# Minibinder replacements against a Sphingopyxis XRE-family regulator

The target is a transcriptional regulator with an XRE-family HTH domain, from an unclassified Sphingopyxis.

Target sequence: MDSPPRATSGTESFGTRLRRLRVTRRLSQMQLAADLNVSVPAISAWEKDRTRPRHGRIEALGALLGVSTAELLGSDGREFSPDMLAESRAHIARVVGTTPDKVRILIEF

Starting binder sequence: SMAEAIEFLKRLATMIRNAGDNFDFFQTSYNEAVKKGAPKAKIEKYRKEAEKYKKYHKQLVQLFNIVYKAVAQ

Computed backbone of the complex, before any changes:
């Protein structure tokens, strides 16, 4: 079973997250394109990870989708979850020849 | 297993890219705010966010490299 949407946001590509956020707001690609004054193919390309919105469009895009820039761009610090930490410790411990409880990892946000 | 480790590394790679995207955004915002002479508080806010994501991104890359070496052995 997948993690809650917020927990998976940081492990999604930009395009996957954009599509998910747009669909959650019940916006078609055409509606979003019109709101941003861009072409529908531009939206499609963003969602397929073929291109990225220009810097100046990021804040407007977040506003239309009801999310912060950090959330839109997929990194608010919560994506490094207890599960990710535990899995990191397990991989390191196995190769080093110790137990996970003896591996300490510090990630600051 | 090898398959599990590869999937973990893929997730971590995505997190690294997303952190980098946030860094790029806030760094660009900082550069533009300085160029336009925006209020000091706004410039400082962008600077702090950019530094936070730069540090976070670096830490994720370090972790990736450690896990990758451990798995590739």
């Amino acid at each position: 079973m997948d993690s809650p949407p917020r927990a998976t946001s940081g492990t999604e590509s930009f395009g996957t997250r954009l599509r998910r956020l747009r669909v959650t707001r019940r916006l078609s690609q055409m509606q979003l394109a019109a709101d941003l004054n861009v072409s529908v193919p531009a939206i499609s390309a963003w969602e397929k990870d073929r291109t990225r919105p220009r810097h100046g469009r990021i804040e407007a895009l977040g506003a239309l989708l009801g999310v912060s820039t950090a959330e839109l761009l997929g990194s608010d610090g919560r994506e490094f979850s207890p599960d990710m930490l535990a899995e990191s410790r397990a991989h390191i411990a196995r190769v080093v020849g110790t137990t996970p409880d003896k591996v300490r990892i510090l990630i600051e946000f | 297993s090898m398959a599990e480790a590869i999937e973990f590394l893929k997730r971590l790679a995505t997190m690294i890219r997303n952190a980098g995207d946030n860094f790029d955004f806030f760094q660009t915002s900082y550069n533009e705010a300085v160029k336009k002479g925006a209020p000091k508080a706004k410039i400082e806010k962008y600077r702090k966010e950019a530094e936070k994501y730069k540090k976070y991104h670096k830490q994720l890359v370090q972790l990736f490299n450690i896990v990758y070496k451990a798995v590739a052995q």

All structures and binding outcomes here are computed predictions, and none has been tested by experiment.

## Contacts around target His91, Arg17 and Glu59

A5T replaces an alanine in the binder's first helix that only grazes target His91. Predicted affinity is about the same, and the starting design remains the running best. Threonine packs against His91 and hydrogen-bonds to it, but this contact apparently adds little.

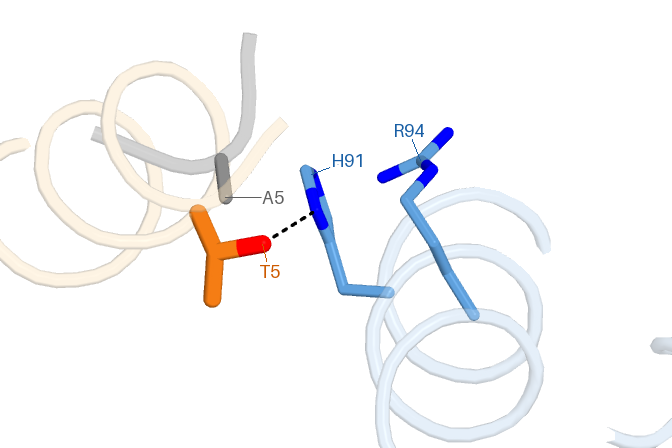
A5T near target His91 and Arg94, with the old side chain gray, the new one orange and target residues blue. Here and below, any dashes link polar atoms that lie close in one sampled model; the description keeps to bonds found in a majority of the models.

Binder Asn18 hydrogen-bonds to target Arg17 and the backbone of target Gly10 and Glu12. With N18D, computed binding goes down. Aspartate forms a salt bridge with that arginine, but the backbone bonds disappear and the pose shifts. The amide, which can donate as well as accept hydrogen bonds, probably suits this site better than a charge.

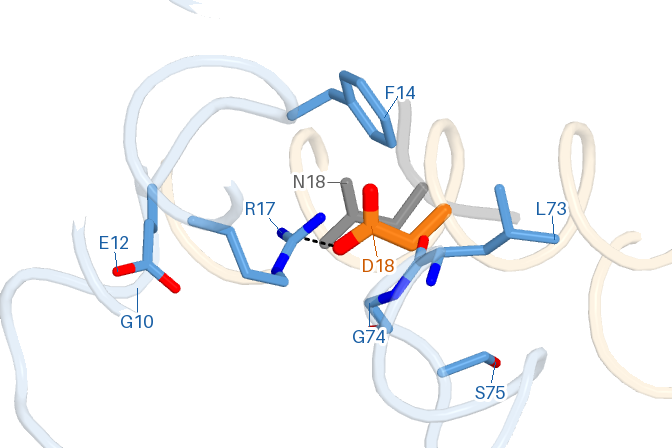
N18D among target Gly10, Glu12, Arg17 and Gly74.

Y46W enlarges a second-helix residue that brushes target Glu59. The replacement is computed to be neutral and is not kept. Tryptophan finds no lasting contact, so its extra surface seems to go unused.

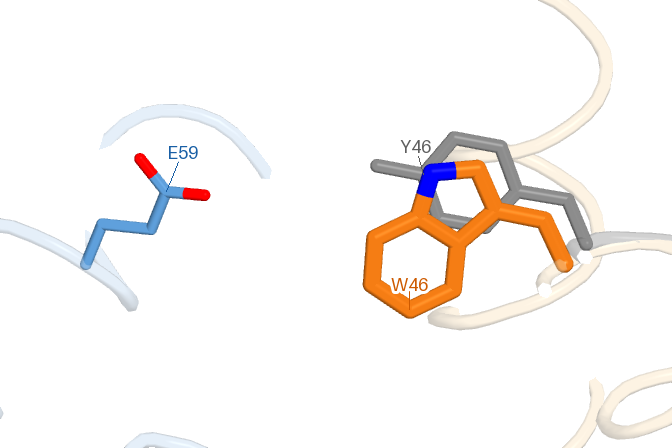
Y46W beside target Glu59.

F8Y adds a hydroxyl to a first-helix ring lying against target Met84, Glu87, Ser88 and His91. This design is predicted to bind better and becomes the running best. Tyrosine retains most of the packing and hydrogen-bonds to Ser88 and the Met84 backbone, which likely anchors the ring to this partly polar helix face.

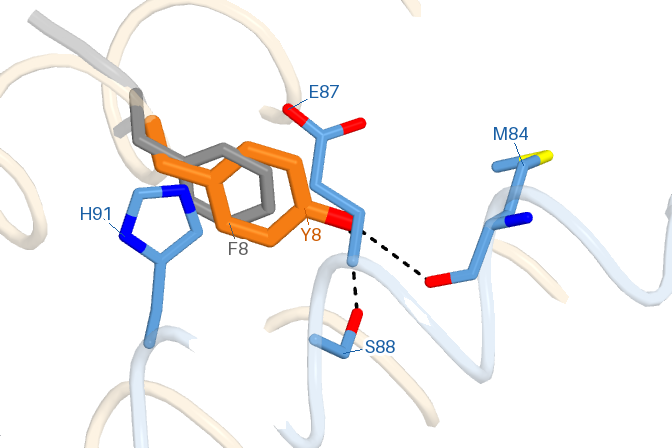
F8Y against target Met84, Glu87, Ser88 and His91.

Y8H exchanges that tyrosine, with its bonds to target Met84 and Ser88, for a smaller ring. Predicted affinity is lower, and Tyr8 stays. Histidine still bonds to Ser88 but misses the Met84 backbone, suggesting that ring size and reach both matter.

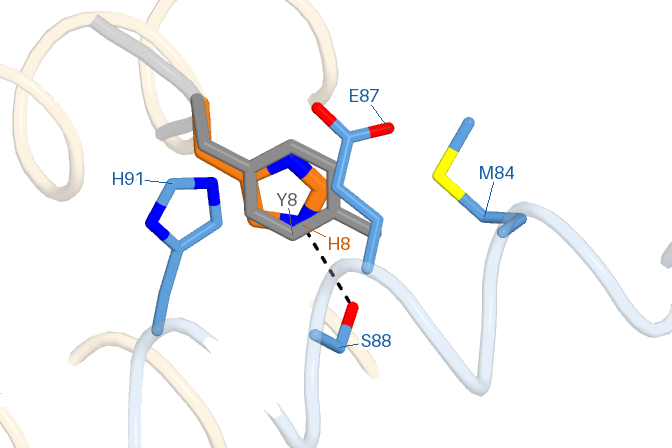
Y8H with target Met84, Glu87, Ser88 and His91.

## The target's Gly77–Arg94 stretch and His55 patch

Y56W alters a second-helix tyrosine resting on target Arg78, Glu79 and Phe80. It is computed to be unfavorable. Tryptophan keeps these partners and bonds to the target Gly77 backbone, yet binder Leu63 and Ile66 lose packing farther along the helix. The bulkier ring may disturb how that helix sits.

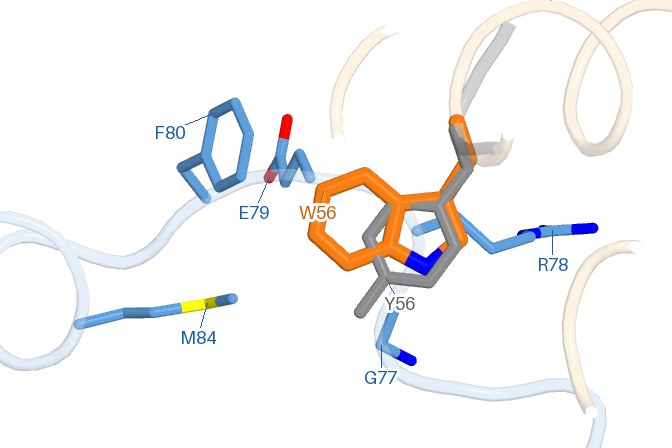
Y56W along target Gly77, Arg78, Glu79 and Phe80.

Binder Glu4, near the N-terminus, forms a salt bridge with target Arg94. E4N leaves computed binding essentially unchanged and is not carried forward. Asparagine merely skims target His91, so the lost ion pair appears dispensable.

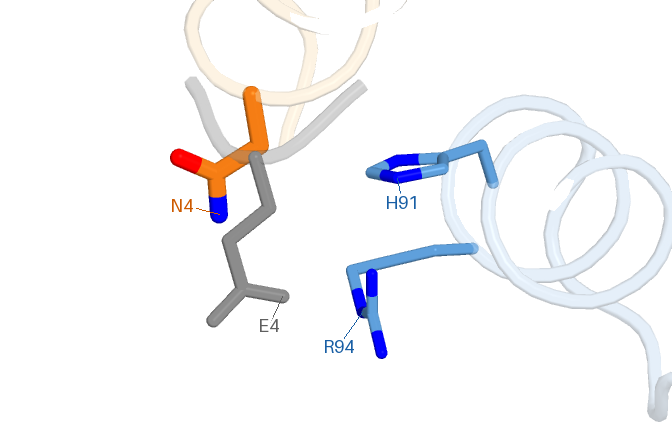
E4N near target His91 and Arg94.

Y8N+M15T+E32S changes the tyrosine bonded to target Met84 and Ser88, a methionine packed on target Thr11 and Met84, and a glutamate just reaching target His55. The design is predicted to bind far worse. No reliable binding arrangement emerges. Shrinking two packing side chains is a plausible cause, although the individual effects cannot be separated.

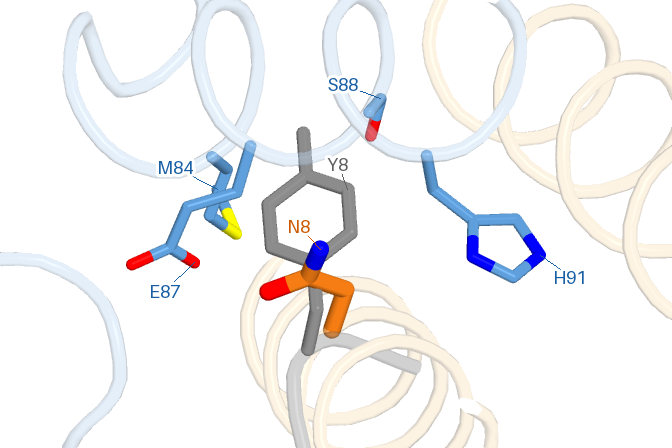
Y8N with target Met84, Glu87, Ser88 and His91.

F25E places a charge where a first-helix phenylalanine contacts target His55, Ile58, Thr69 and Leu73. Computed binding goes down sharply. Glutamate hydrogen-bonds to His55 but leaves the other partners, and polar bonds seem a poor substitute for covering this largely nonpolar patch.

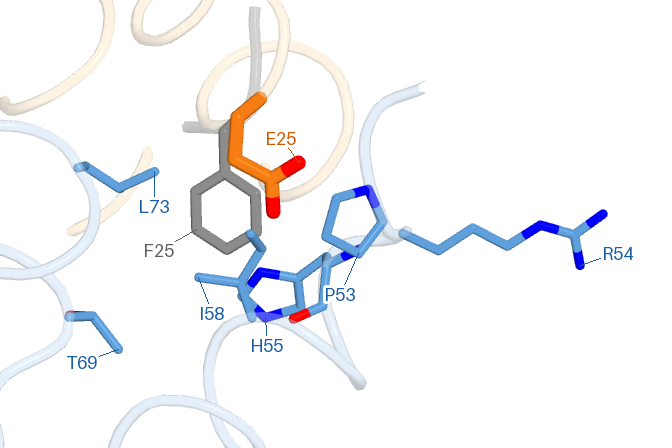
F25E facing target His55, Ile58, Thr69 and Leu73.

## The target's C-terminal segment, Thr11 and Leu73

Binder Gln59, in the second helix, lies against target Phe80, Ile107 and Phe109. Q59M is computed to be favorable and joins F8Y in the running best. Methionine touches the same residues, and its nonpolar side chain presumably matches this hydrophobic cluster better than an amide does.

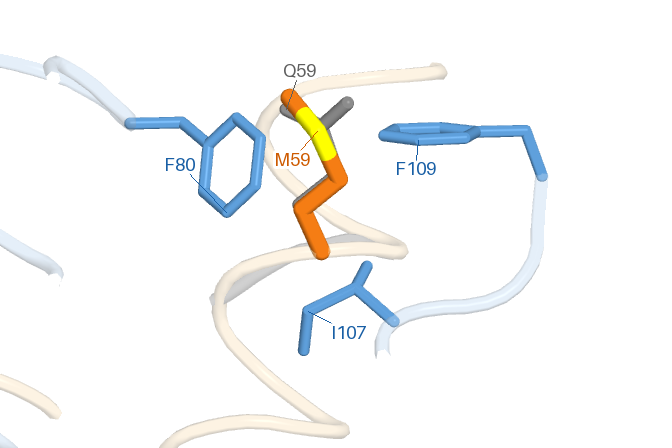
Q59M among target Phe80, Ile107 and Phe109.

F25Y adds a hydroxyl to the ring packed on target His55, Ile58, Glu59, Thr69 and Leu73. Predicted affinity is lower, so Phe25 is retained. Tyrosine keeps all of these except Glu59 and bonds to His55 through its own backbone. The hydroxyl has no evident partner and may be costly to bury.

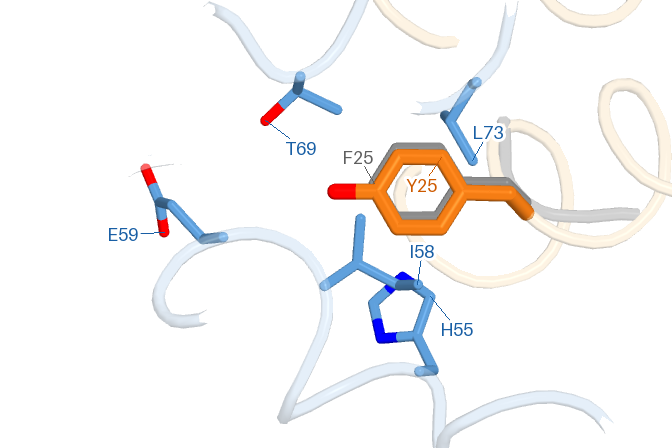
F25Y with target His55, Ile58, Glu59, Thr69 and Leu73.

T14S removes a methyl group from binder Thr14, which packs on target Thr11. The replacement is computed to be strongly unfavorable. Serine holds no consistent target contact. The methyl may help seat the first helix, though so small a contact change does not fully explain the drop.

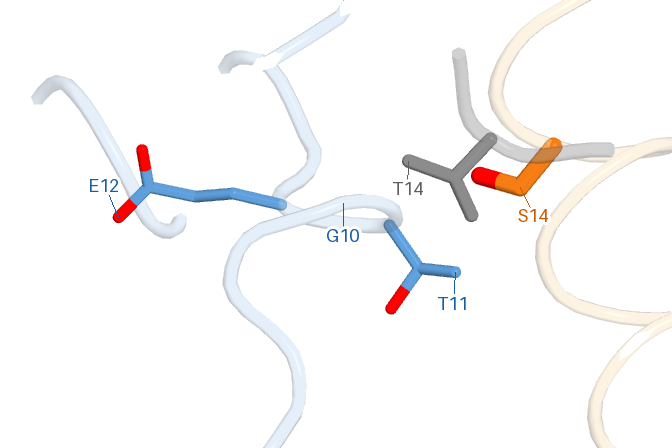
T14S beside target Gly10, Thr11 and Glu12.

Binder Asn22 touches target Ala70 and Leu73 and hydrogen-bonds to the Leu73 backbone. With N22V, computed binding goes up, and this design becomes the running best. Valine gives up the bond but packs on both residues, suggesting that nonpolar contact is worth more here.

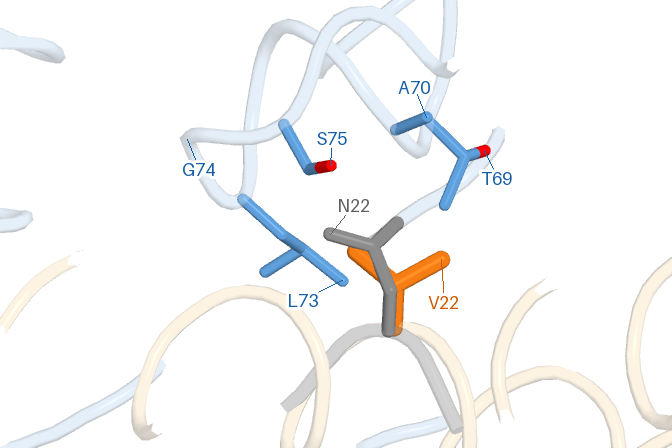
N22V against target Ala70 and Leu73.

## The second helix and the interface edges

Y53E+M59K+Q62K introduces charges along the second helix. Binder Tyr53 contacts target Ala70 and Gly77, Met59 sits in the Phe80 cluster, and Gln62 meets target Ile107 and Glu108. Predicted affinity is much lower. Glu53 trades the ring's packing for a bond to target Ser75, Lys59 loses Ile107, and Lys62 keeps Ile107 and a bond to the Glu108 backbone. Charge beside hydrophobic residues is a likely penalty, but no single replacement can be blamed.

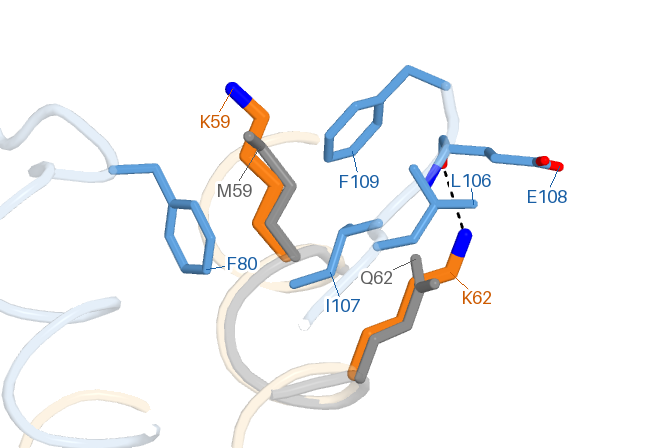
M59K and Q62K near target Phe80, Ile107, Glu108 and Phe109.

In R17K+S29I+Y46K, binder Arg17 starts without a stable contact, while Ser29 hydrogen-bonds to target His55 and Tyr46 to target Glu59. The combination is predicted to bind much worse. Both bonds vanish, and Lys17 lies near the like-charged target Arg52. Any of these changes could contribute.

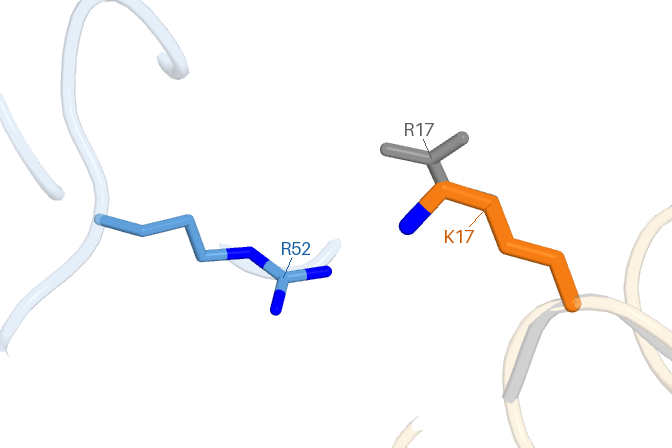
R17K near target Arg52.

A5L+M15K+M59Q replaces the alanine grazing target His91 and Val95, the methionine on target Met84, and the methionine in the Phe80 cluster. Computed binding holds roughly level, and the running best stands. Leu5 packs on His91 and Val95, while Lys15 and Gln59 keep their predecessors' partners. The leucine may offset the return to glutamine, but that is not tested separately.

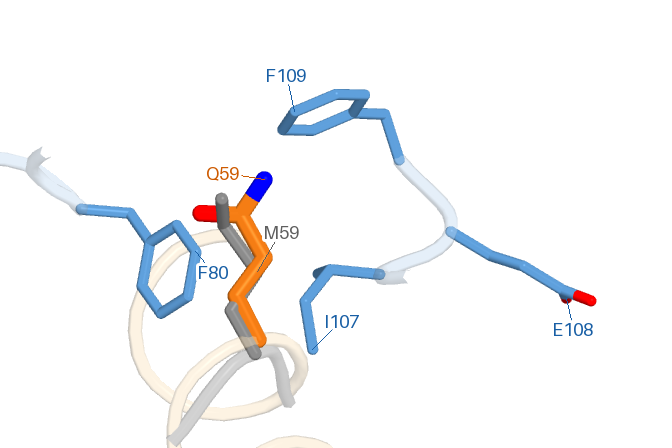
M59Q with target Phe80, Ile107 and Phe109.

K58N shortens a second-helix lysine that lightly touches target Glu108 and Phe109. Predicted affinity barely moves, and the replacement is dropped. Asparagine has no steady target partner, consistent with a peripheral position.

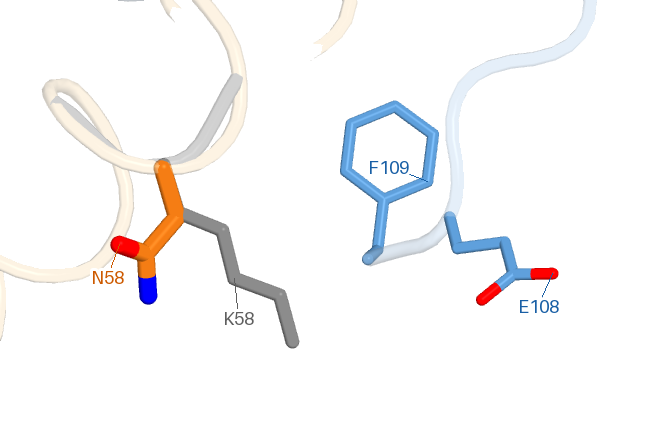
K58N beside target Glu108 and Phe109.

A5S+V22L+K52N changes the alanine near target His91 and Val95, the valine on target Ala70 and Leu73, and a lysine skimming target Gly77. The design is predicted to bind better, and all three replacements are kept. Ser5 hydrogen-bonds to target His91 and Arg94, Leu22 extends its packing to target Ser75, and Asn52 only brushes target Phe80. The new bonds and the longer nonpolar side chain may both help, though neither is isolated.

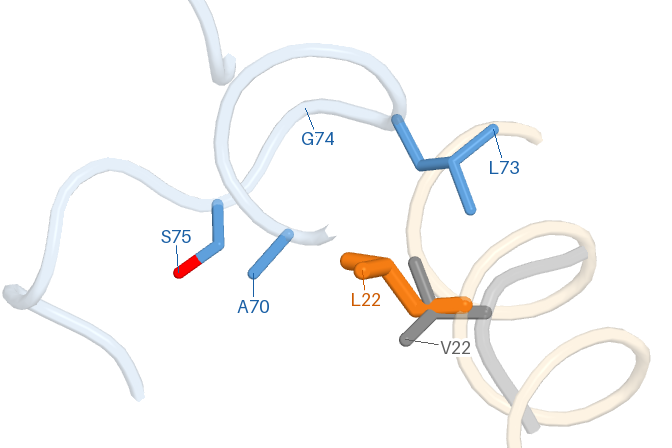
V22L against target Ala70, Leu73 and Ser75.

## The complete interface

The best design overall carries A5S+F8Y+N22L+K52N+Q59M. Its modelled interface is confident, and it is predicted to bind far better than the starting design.

Final binder sequence: SMAESIEYLKRLATMIRNAGDLFDFFQTSYNEAVKKGAPKAKIEKYRKEAENYKKYHKMLVQLFNIVYKAVAQ

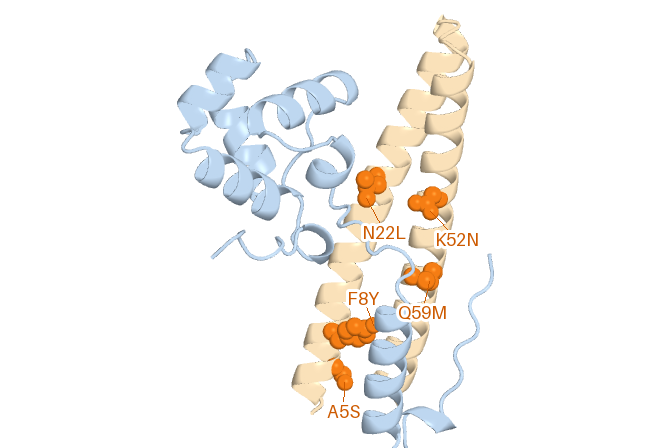
The final complex, with the target pale blue, the binder pale orange and side chains that differ from the start as orange spheres.

The predictions favor nonpolar side chains on two target patches. Binder Phe25 and an aliphatic residue at position 22 cover the surface around target Leu73, while binder Met59 meets target Phe80, Ile107 and Phe109. Binder Leu63, Ile66 and Val67 add packing around target Met84 to Ile92, although these positions are never varied.

Where the target offers polar partners, the favored choices are binder Tyr8, bonding to target Ser88 and the Met84 backbone, and binder Asn18, bonding to the backbone of target Gly10 and Glu12. Binder Thr14 and Tyr56 are also worth keeping, whereas positions 4 and 58 appear tolerant.

The predictions argue against acidic residues at binder positions 18 and 25, a hydroxyl on ring 25, smaller side chains at 8 and 14, and tryptophan at 56. A new hydrogen bond or salt bridge is not expected to help when it costs packing across a hydrophobic patch or displaces a set of backbone bonds.